# Designing an antibody against a HigA-family antidote protein

The target is a bacterial addiction module antidote protein of the HigA family, the antitoxin of a toxin–antitoxin pair.

Target sequence: MRKIRRQPTHPGRIIQEDYLKPLSITIKTMAELVGVSRKTMSKIINGKGSVTPDMALRLSRAFDTTPDLWLNLQKNYDLWSAEKVSKEWKKVKPIPIYLLHSNGEINSEQAV

Starting antibody Fv: VH: QVQLQESGPGLVKPSETLSLTCTVSGFSPTVYSDHWVRQAPGKGLEWLGVIYQNGTTSYNTPFTSRLTISVDTSKNQFSLKLSSVTAADTAVYYCARLTLPMNYHWGQGTLVTVSS VL: EIVLTQSPDFQSVTPKEKVTITCRASQSVGINRHWYQQKPDQSPKLLIKHISQLASGIPSRFSGSGSGTDFTLTINSLEAEDAATYYCQQLYSGSWTFGQGTKLEIK

Folding the sequences together gives this model.
Amino acid sequence: MRKIRRQPTHPGRIIQEDYLKPLSITIKTMAELVGVSRKTMSKIINGKGSVTPDMALRLSRAFDTTPDLWLNLQKNYDLWSAEKVSKEWKKVKPIPIYLLHSNGEINSEQAV
Amino acid sequence: QVQLQESGPGLVKPSETLSLTCTVSGFSPTVYSDHWVRQAPGKGLEWLGVIYQNGTTSYNTPFTSRLTISVDTSKNQFSLKLSSVTAADTAVYYCARLTLPMNYHWGQGTLVTVSS
Amino acid sequence: EIVLTQSPDFQSVTPKEKVTITCRASQSVGINRHWYQQKPDQSPKLLIKHISQLASGIPSRFSGSGSGTDFTLTINSLEAEDAATYYCQQLYSGSWTFGQGTKLEIK
Repeated sequence: MRKIRRQPTHPGRIIQEDYLKPLSITIKTMAELVGVSRKTMSKIINGKGSVTPDMALRLSRAFDTTPDLWLNLQKNYDLWSAEKVSKEWKKVKPIPIYLLHSNGEINSEQAV
Repeated sequence: QVQLQESGPGLVKPSETLSLTCTVSGFSPTVYSDHWVRQAPGKGLEWLGVIYQNGTTSYNTPFTSRLTISVDTSKNQFSLKLSSVTAADTAVYYCARLTLPMNYHWGQGTLVTVSS
Repeated sequence: EIVLTQSPDFQSVTPKEKVTITCRASQSVGINRHWYQQKPDQSPKLLIKHISQLASGIPSRFSGSGSGTDFTLTINSLEAEDAATYYCQQLYSGSWTFGQGTKLEIK
């Protein structure tokens, strides 16, 4: 994973700066245009909510983009945040190779 | 189809006010912003400013003291006034409308010559 | 303030060759980065929106890409009708910025 030295931009900031401001659209109007509650849209715009796959599809229709554009923005933001906020993922160790060579199925040896 | 057409005098004397109107016709989406852009002969495109549906404006920095953009929603028109013009203001002036999903609709352009 | 710098300013190109025009923004900004084509005595025509999406009715020989502060327009297998001036544009927080333009001539 390439390390990003600063926090990636949340997709909500992109929506605000690239669409709401350039068209003078309120959060209420944006929510109506994409068919979600104002609360849902406000959380995304303010960086407190995530762009789900369903929201990415709605945004792609509204803005004539690919859904992947929005999902990638969210993924980069979430991954950076997880790397910086939590250290527990660093404690996970690779699965030992000898468990993989025991017929390649760890769970099958534990089945009743 | 959204269509835009610039109108106004093609000749303006130095120190006077350049005044243009853009008339918008055809079906218009519910969300848009209206812009003025100019292009001096042989030069590139220069954004002048925007007016939003609520009447607020934002101007490119070099023009903040001389530029006024206004709207007449009853006539489906928006207008440009540029005061204290010089020969440097000679250009083709375009009006444009930005609509969702990020579509740009341009007028045909009108040449305004500043000459004594 | 955002400045867009295009490269090259001018290029004379043989038909069927590939052309790449680069636009560099003074600041890294969002996704509203576009390319226009302008032929003499015509208004600008949108070619590429959102960095890499073809506008409606634009031939597939045109493509766009970009990352960070740089974005490019590529024309594969140039045709005579592609002789024009090309502008990059960035929209940020309501303001429009244009590059200085790149003039393409066909040999």

Numbering is sequential along each chain. The site spans helices and loops, mixing nonpolar target residues (I14, P22, L23, F63, L69) with acidic ones (E17, D18, D64). Every structure and outcome here is a computed prediction, untested by experiment. Each step mutates the parent, the best design so far.

## 1. Light-chain N32L and G94N

Light-chain N32 rests against target D18 and hydrogen-bonds to its backbone, while G94 grazes target P22. The pair is predicted to be neutral, so the starting design remains the parent. The variant has no reliable modelled pose, leaving the result unexplained.

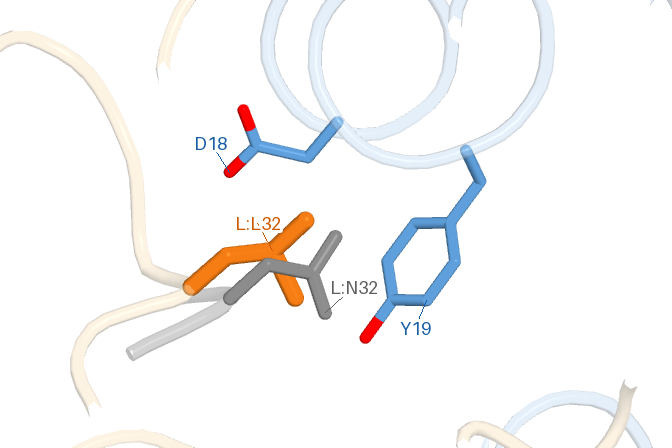
Light-chain N32L beside target D18 and Y19, with the old side chain gray, the new one orange and target residues blue. Dashes in these pictures mark polar contacts in a single prediction; some don't hold up in repeat predictions, and the text doesn't count them.

## 2. Heavy-chain T99D and light-chain G30L

Heavy-chain T99 makes no consistent contact, and light-chain G30 only brushes target I14 and D18. The predicted effect is strongly positive, and both mutations enter the parent.

The leucine lies against target R13, I14, E17 and D18, whereas the aspartate hardly reaches target L23. Leucine plausibly covers helix surface that glycine leaves bare, including the carbon stems of charged side chains, although neither mutation is tested alone.

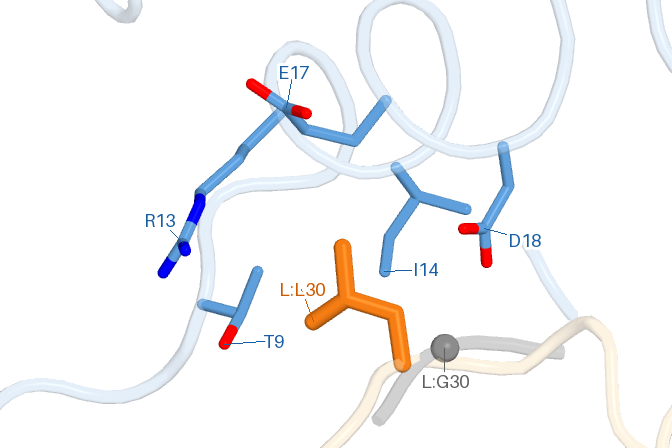
Light-chain G30L with target T9, R13, I14, E17 and D18.

## 3. Heavy-chain Y32M and Y52D

Heavy-chain Y32 grazes target L23, and Y52 leans on target L23 and S24. The pair is predicted to be strongly deleterious and is dropped.

The methionine stays peripheral. The aspartate hydrogen-bonds to target S24 but leaves L23, as does heavy-chain M102. Uncovering this nonpolar residue may cost more than new hydrogen bonds repay.

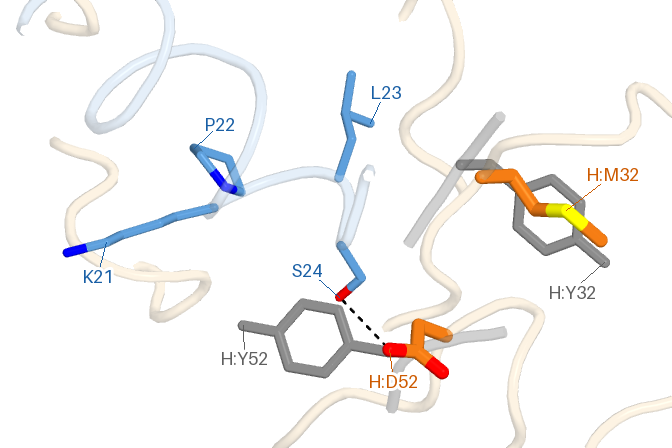
Heavy-chain Y52D and Y32M with target K21, P22, L23 and S24.

## 4. Heavy-chain Y52N and L100N

Heavy-chain Y52 contacts target L23 and S24, while L100 sits against target L23 and F63. The predicted effect is strongly negative, and the parent stands. No dependable pose emerges, but two small amides would probably cover this greasy patch poorly.

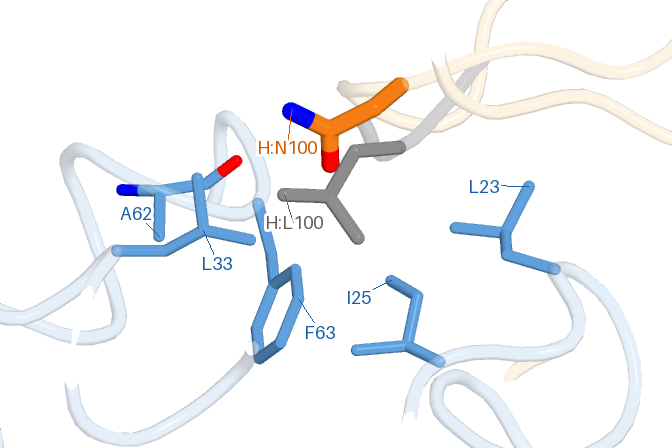
Heavy-chain L100N with target L23, I25, L33, A62 and F63.

## 5. Light-chain L30V and G94D

Light-chain L30 spans target R13, I14, E17 and D18, and G94 skims target P22. This variant is predicted to be strongly deleterious and is discarded.

Valine retains only the target D18 contact, suggesting that it is too short to cover the helix. The aspartate remains marginal, though its charge could also be unwelcome at this acidic site.

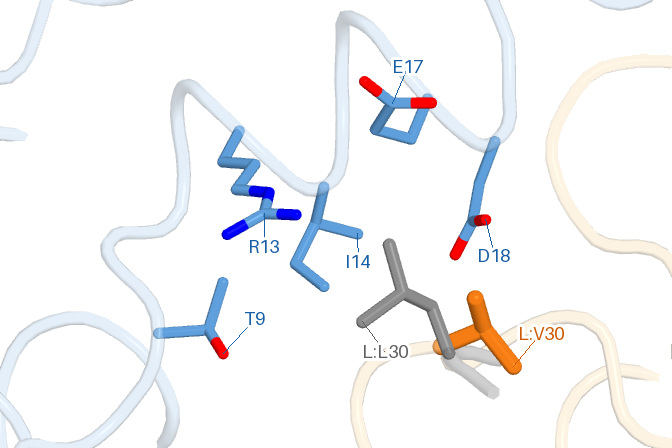
Light-chain L30V with target R13, I14, E17 and D18.

## 6. Heavy-chain D99I and M102V

Heavy-chain D99 scarcely meets target L23, while M102 nestles against target Y19 and L23. The predicted effect is strongly negative, so neither mutation is kept. Without a trustworthy pose the cause is uncertain: valine may lack methionine's reach, or two β-branched residues may reshape the loop.

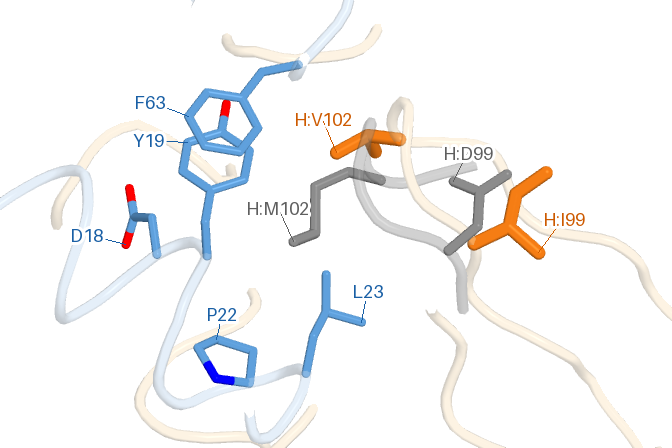
Heavy-chain M102V and D99I with target Y19, P22 and L23.

## 7. Heavy-chain Y52W and L100Y

Heavy-chain Y52 and L100 share target L23 and touch target S24 and F63, respectively. Enlarging both is predicted to be strongly deleterious, and the parent is retained.

Tryptophan keeps the old contacts and adds a hydrogen bond to the target P22 backbone. The new tyrosine abandons target L23 and F63 for L33 and a hydrogen bond to the A62 backbone. It may fit poorly where leucine sat, though either mutation could be responsible.

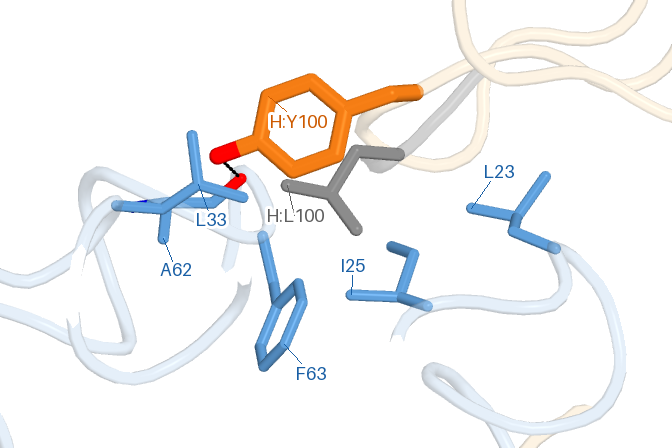
Heavy-chain L100Y with target L23, L33, A62 and F63.

## 8. Heavy-chain Y32M and light-chain Q53S

Heavy-chain Y32 lightly contacts target L23, and light-chain Q53 hydrogen-bonds to the target D64 backbone. The predicted effect is strongly negative, and the pair is rejected.

The complex cannot be placed with confidence. Serine may be too short for glutamine's hydrogen bond, but heavy-chain Y32M also appears in step 3, so that tyrosine might support its own loop.

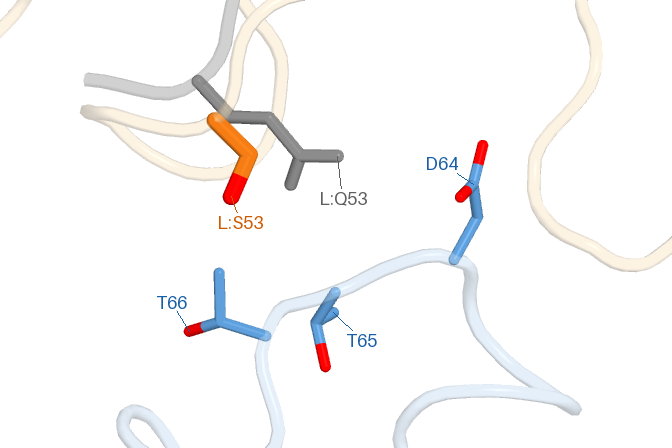
Light-chain Q53S with target D64, T65 and T66.

## 9. Heavy-chain Y52A and light-chain L30F

Heavy-chain Y52 covers target L23 and S24, while light-chain L30 lies along target R13, I14, E17 and D18. The combination is predicted to be deleterious and is not kept.

Phenylalanine preserves leucine's contacts and adds target T9. Alanine hardly reaches the target, and heavy-chain L98 and M102 both lose target L23. Thinner packing there probably outweighs anything the new ring offers.

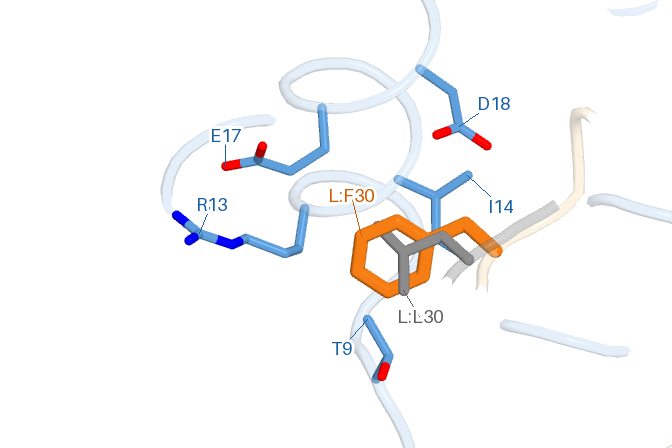
Light-chain L30F with target T9, R13, I14, E17 and D18.

## 10. Heavy-chain Y32H and light-chain N32L

Heavy-chain Y32 brushes target L23, and light-chain N32 both touches and hydrogen-bonds to target D18. The predicted effect is strongly negative, leaving the parent unchanged.

There is no reliable pose to interpret. Leucine cannot form side-chain hydrogen bonds, yet N32L belongs to a neutral pair in step 1, so the accompanying mutation or the different parent may account for the contrast.

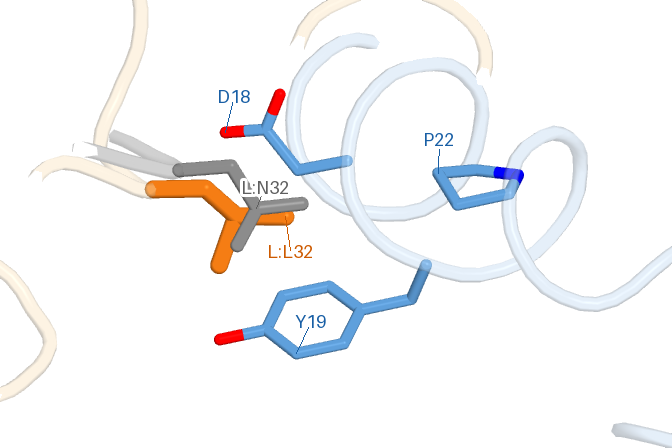
Light-chain N32L with target D18, Y19 and P22.

## 11. Heavy-chain L98A and light-chain L91W

Heavy-chain L98 rests on target L23, and light-chain L91 on target P22. The pair is predicted to be strongly deleterious and is set aside.

Tryptophan reaches both target residues, but alanine nearly loses L23 and heavy-chain M102 no longer packs there. Bulk added from one chain apparently fails to replace packing removed from the other.

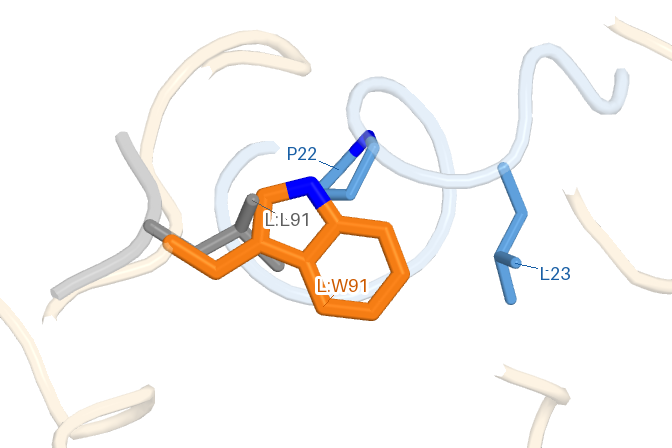
Light-chain L91W with target P22 and L23.

## 12. Heavy-chain S33V and light-chain I31H

Heavy-chain S33 hydrogen-bonds to the target P22 backbone. Light-chain I31 touches target I14 and D18 and bonds to the latter through its own backbone. With a strongly negative predicted effect, the variant is dropped.

Valine trades serine's hydrogen bond for contact with target L23. Histidine keeps the backbone bond and target I14, but both it and light-chain L30 stop packing against target D18, and light-chain L91 loses target P22. The fit seems to loosen in several places.

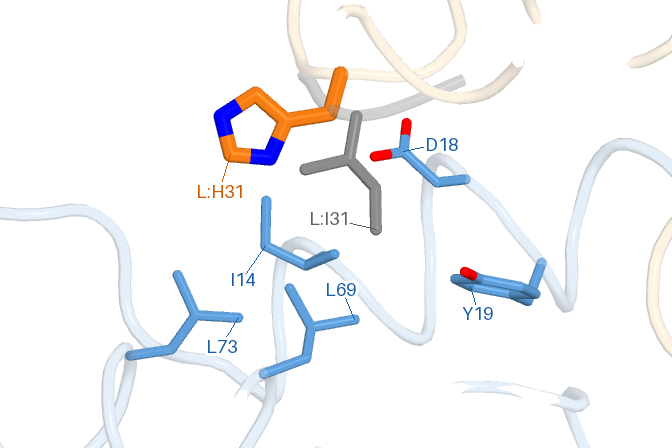
Light-chain I31H with target I14, D18, Y19, L69 and L73.

## 13. Heavy-chain P101R and light-chain I31W

Heavy-chain P101 sits against target F63 and D64, and light-chain I31 against target I14 and D18. The pair is predicted to be beneficial, and this variant becomes the parent.

Tryptophan keeps isoleucine's contacts and extends to target L69 and L73. Arginine gives up target F63, stays against D64 and hydrogen-bonds to the R61 backbone. Wider hydrophobic coverage and a positive charge near an acid could both help, but their shares cannot be separated.

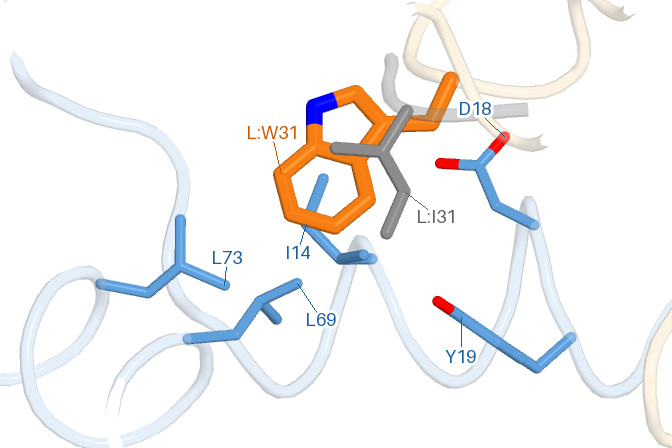
Light-chain I31W with target I14, D18, Y19, L69 and L73.

## 14. Heavy-chain N54D and light-chain N32S

In the new parent, heavy-chain N54 hydrogen-bonds to target S24, and light-chain N32 to target D18 and the E17 backbone. The predicted effect is neutral, so the parent stays.

Serine keeps the bonds to target D18 but not E17, while aspartate merely grazes target S24. The lost bonds appear dispensable, perhaps because a small polar partner for target D18 remains.

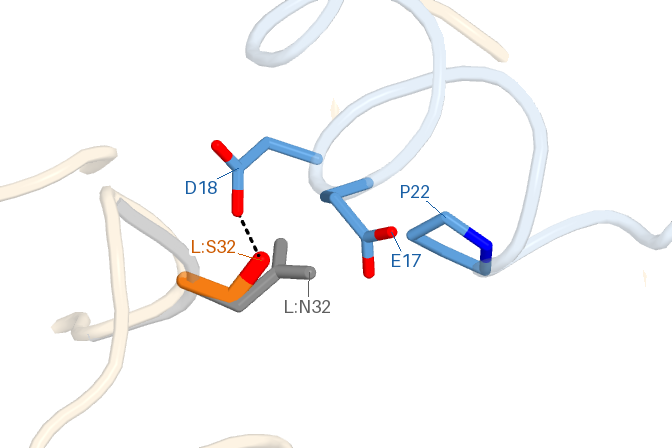
Light-chain N32S with target E17, D18 and P22.

## 15. Heavy-chain R101Y and light-chain L91A

Heavy-chain R101 engages target D64 and the R61 backbone, while light-chain L91 leans on target P22. The predicted effect is negative, and neither mutation carries forward.

Tyrosine lies against target A62, F63 and D64 without arginine's hydrogen bond or charge. Alanine only skims target E17 and P22, and heavy-chain M102 also loses that proline. Losses at either site could explain the decline.

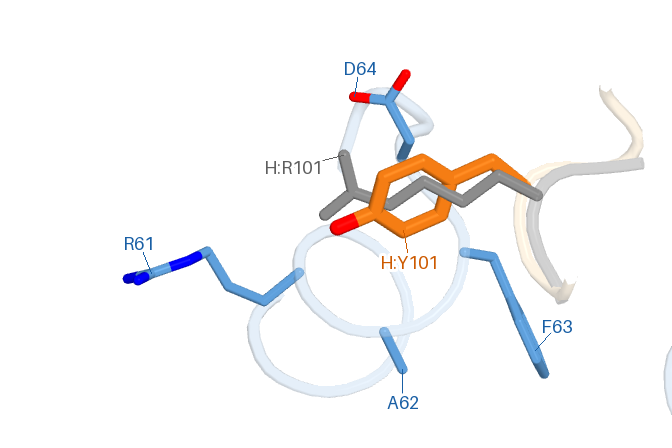
Heavy-chain R101Y with target R61, A62, F63 and D64.

## 16. Light-chain N32D and Q53L

Light-chain N32 hydrogen-bonds to target E17 and D18, while Q53 bonds to target Y19 and touches L69. The pair is predicted to be strongly deleterious and is rejected.

The aspartate puts a negative charge beside target D18 and loses asparagine's hydrogen bonds. Leucine keeps target L69 but cannot bond to Y19. Charge repulsion is a likely cause, possibly compounded by the missing bonds.

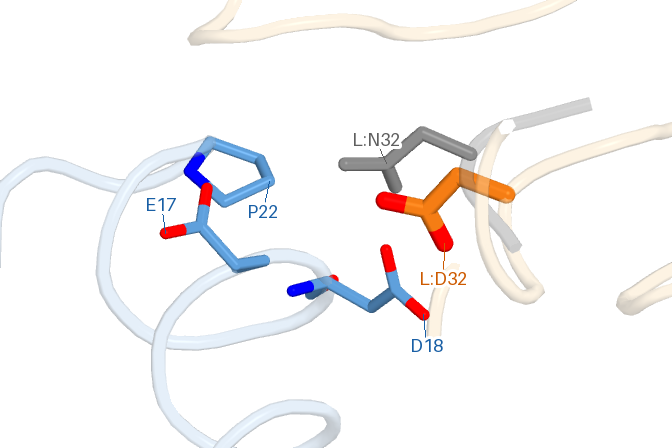
Light-chain N32D with target E17, D18 and P22.

## The resulting design

The best design comes from step 13 and carries heavy-chain T99D and P101R with light-chain G30L and I31W. It is predicted to be far better than the start, with moderate confidence in its modelled interface.

Final sequence: VH: QVQLQESGPGLVKPSETLSLTCTVSGFSPTVYSDHWVRQAPGKGLEWLGVIYQNGTTSYNTPFTSRLTISVDTSKNQFSLKLSSVTAADTAVYYCARLDLRMNYHWGQGTLVTVSS VL: EIVLTQSPDFQSVTPKEKVTITCRASQSVLWNRHWYQQKPDQSPKLLIKHISQLASGIPSRFSGSGSGTDFTLTINSLEAEDAATYYCQQLYSGSWTFGQGTKLEIK

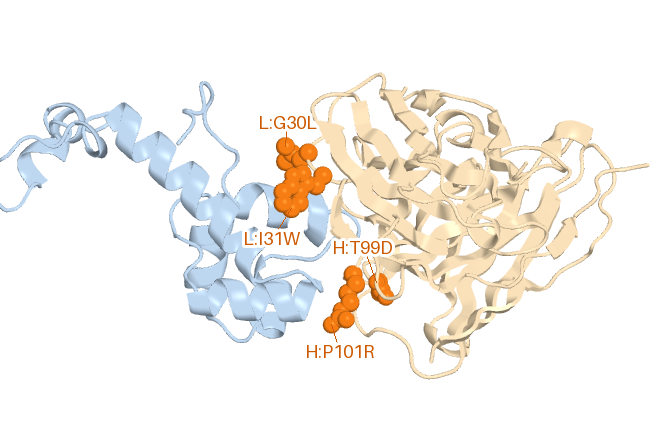
The final complex, with the target pale blue, the binder pale orange and side chains that differ from the start as orange spheres.

## What this target wants from a binder

Because every step pairs two mutations, preferences at single positions are inferences. Around target I14, the predictions favor substantial hydrophobic side chains: light-chain L30 along the helix and W31 reaching target L69 and L73. Beside target D18, they favor a small, uncharged hydrogen-bonding residue at light-chain position 32, either asparagine or serine.

Around target P22, L23 and F63, they favor keeping the aromatic and aliphatic cover of heavy-chain Y52, L98, L100 and M102 and light-chain L91. Near target D64, they favor positive side chains, with heavy-chain R101 alongside it and light-chain K49 forming a salt bridge.

The predictions disfavor an acid next to target D18, shorter or more polar replacements in the hydrophobic contacts, and extra bulk that sacrifices existing packing. They also suggest keeping heavy-chain Y32, since every pair that replaces it fares much worse despite its slight contact with the target.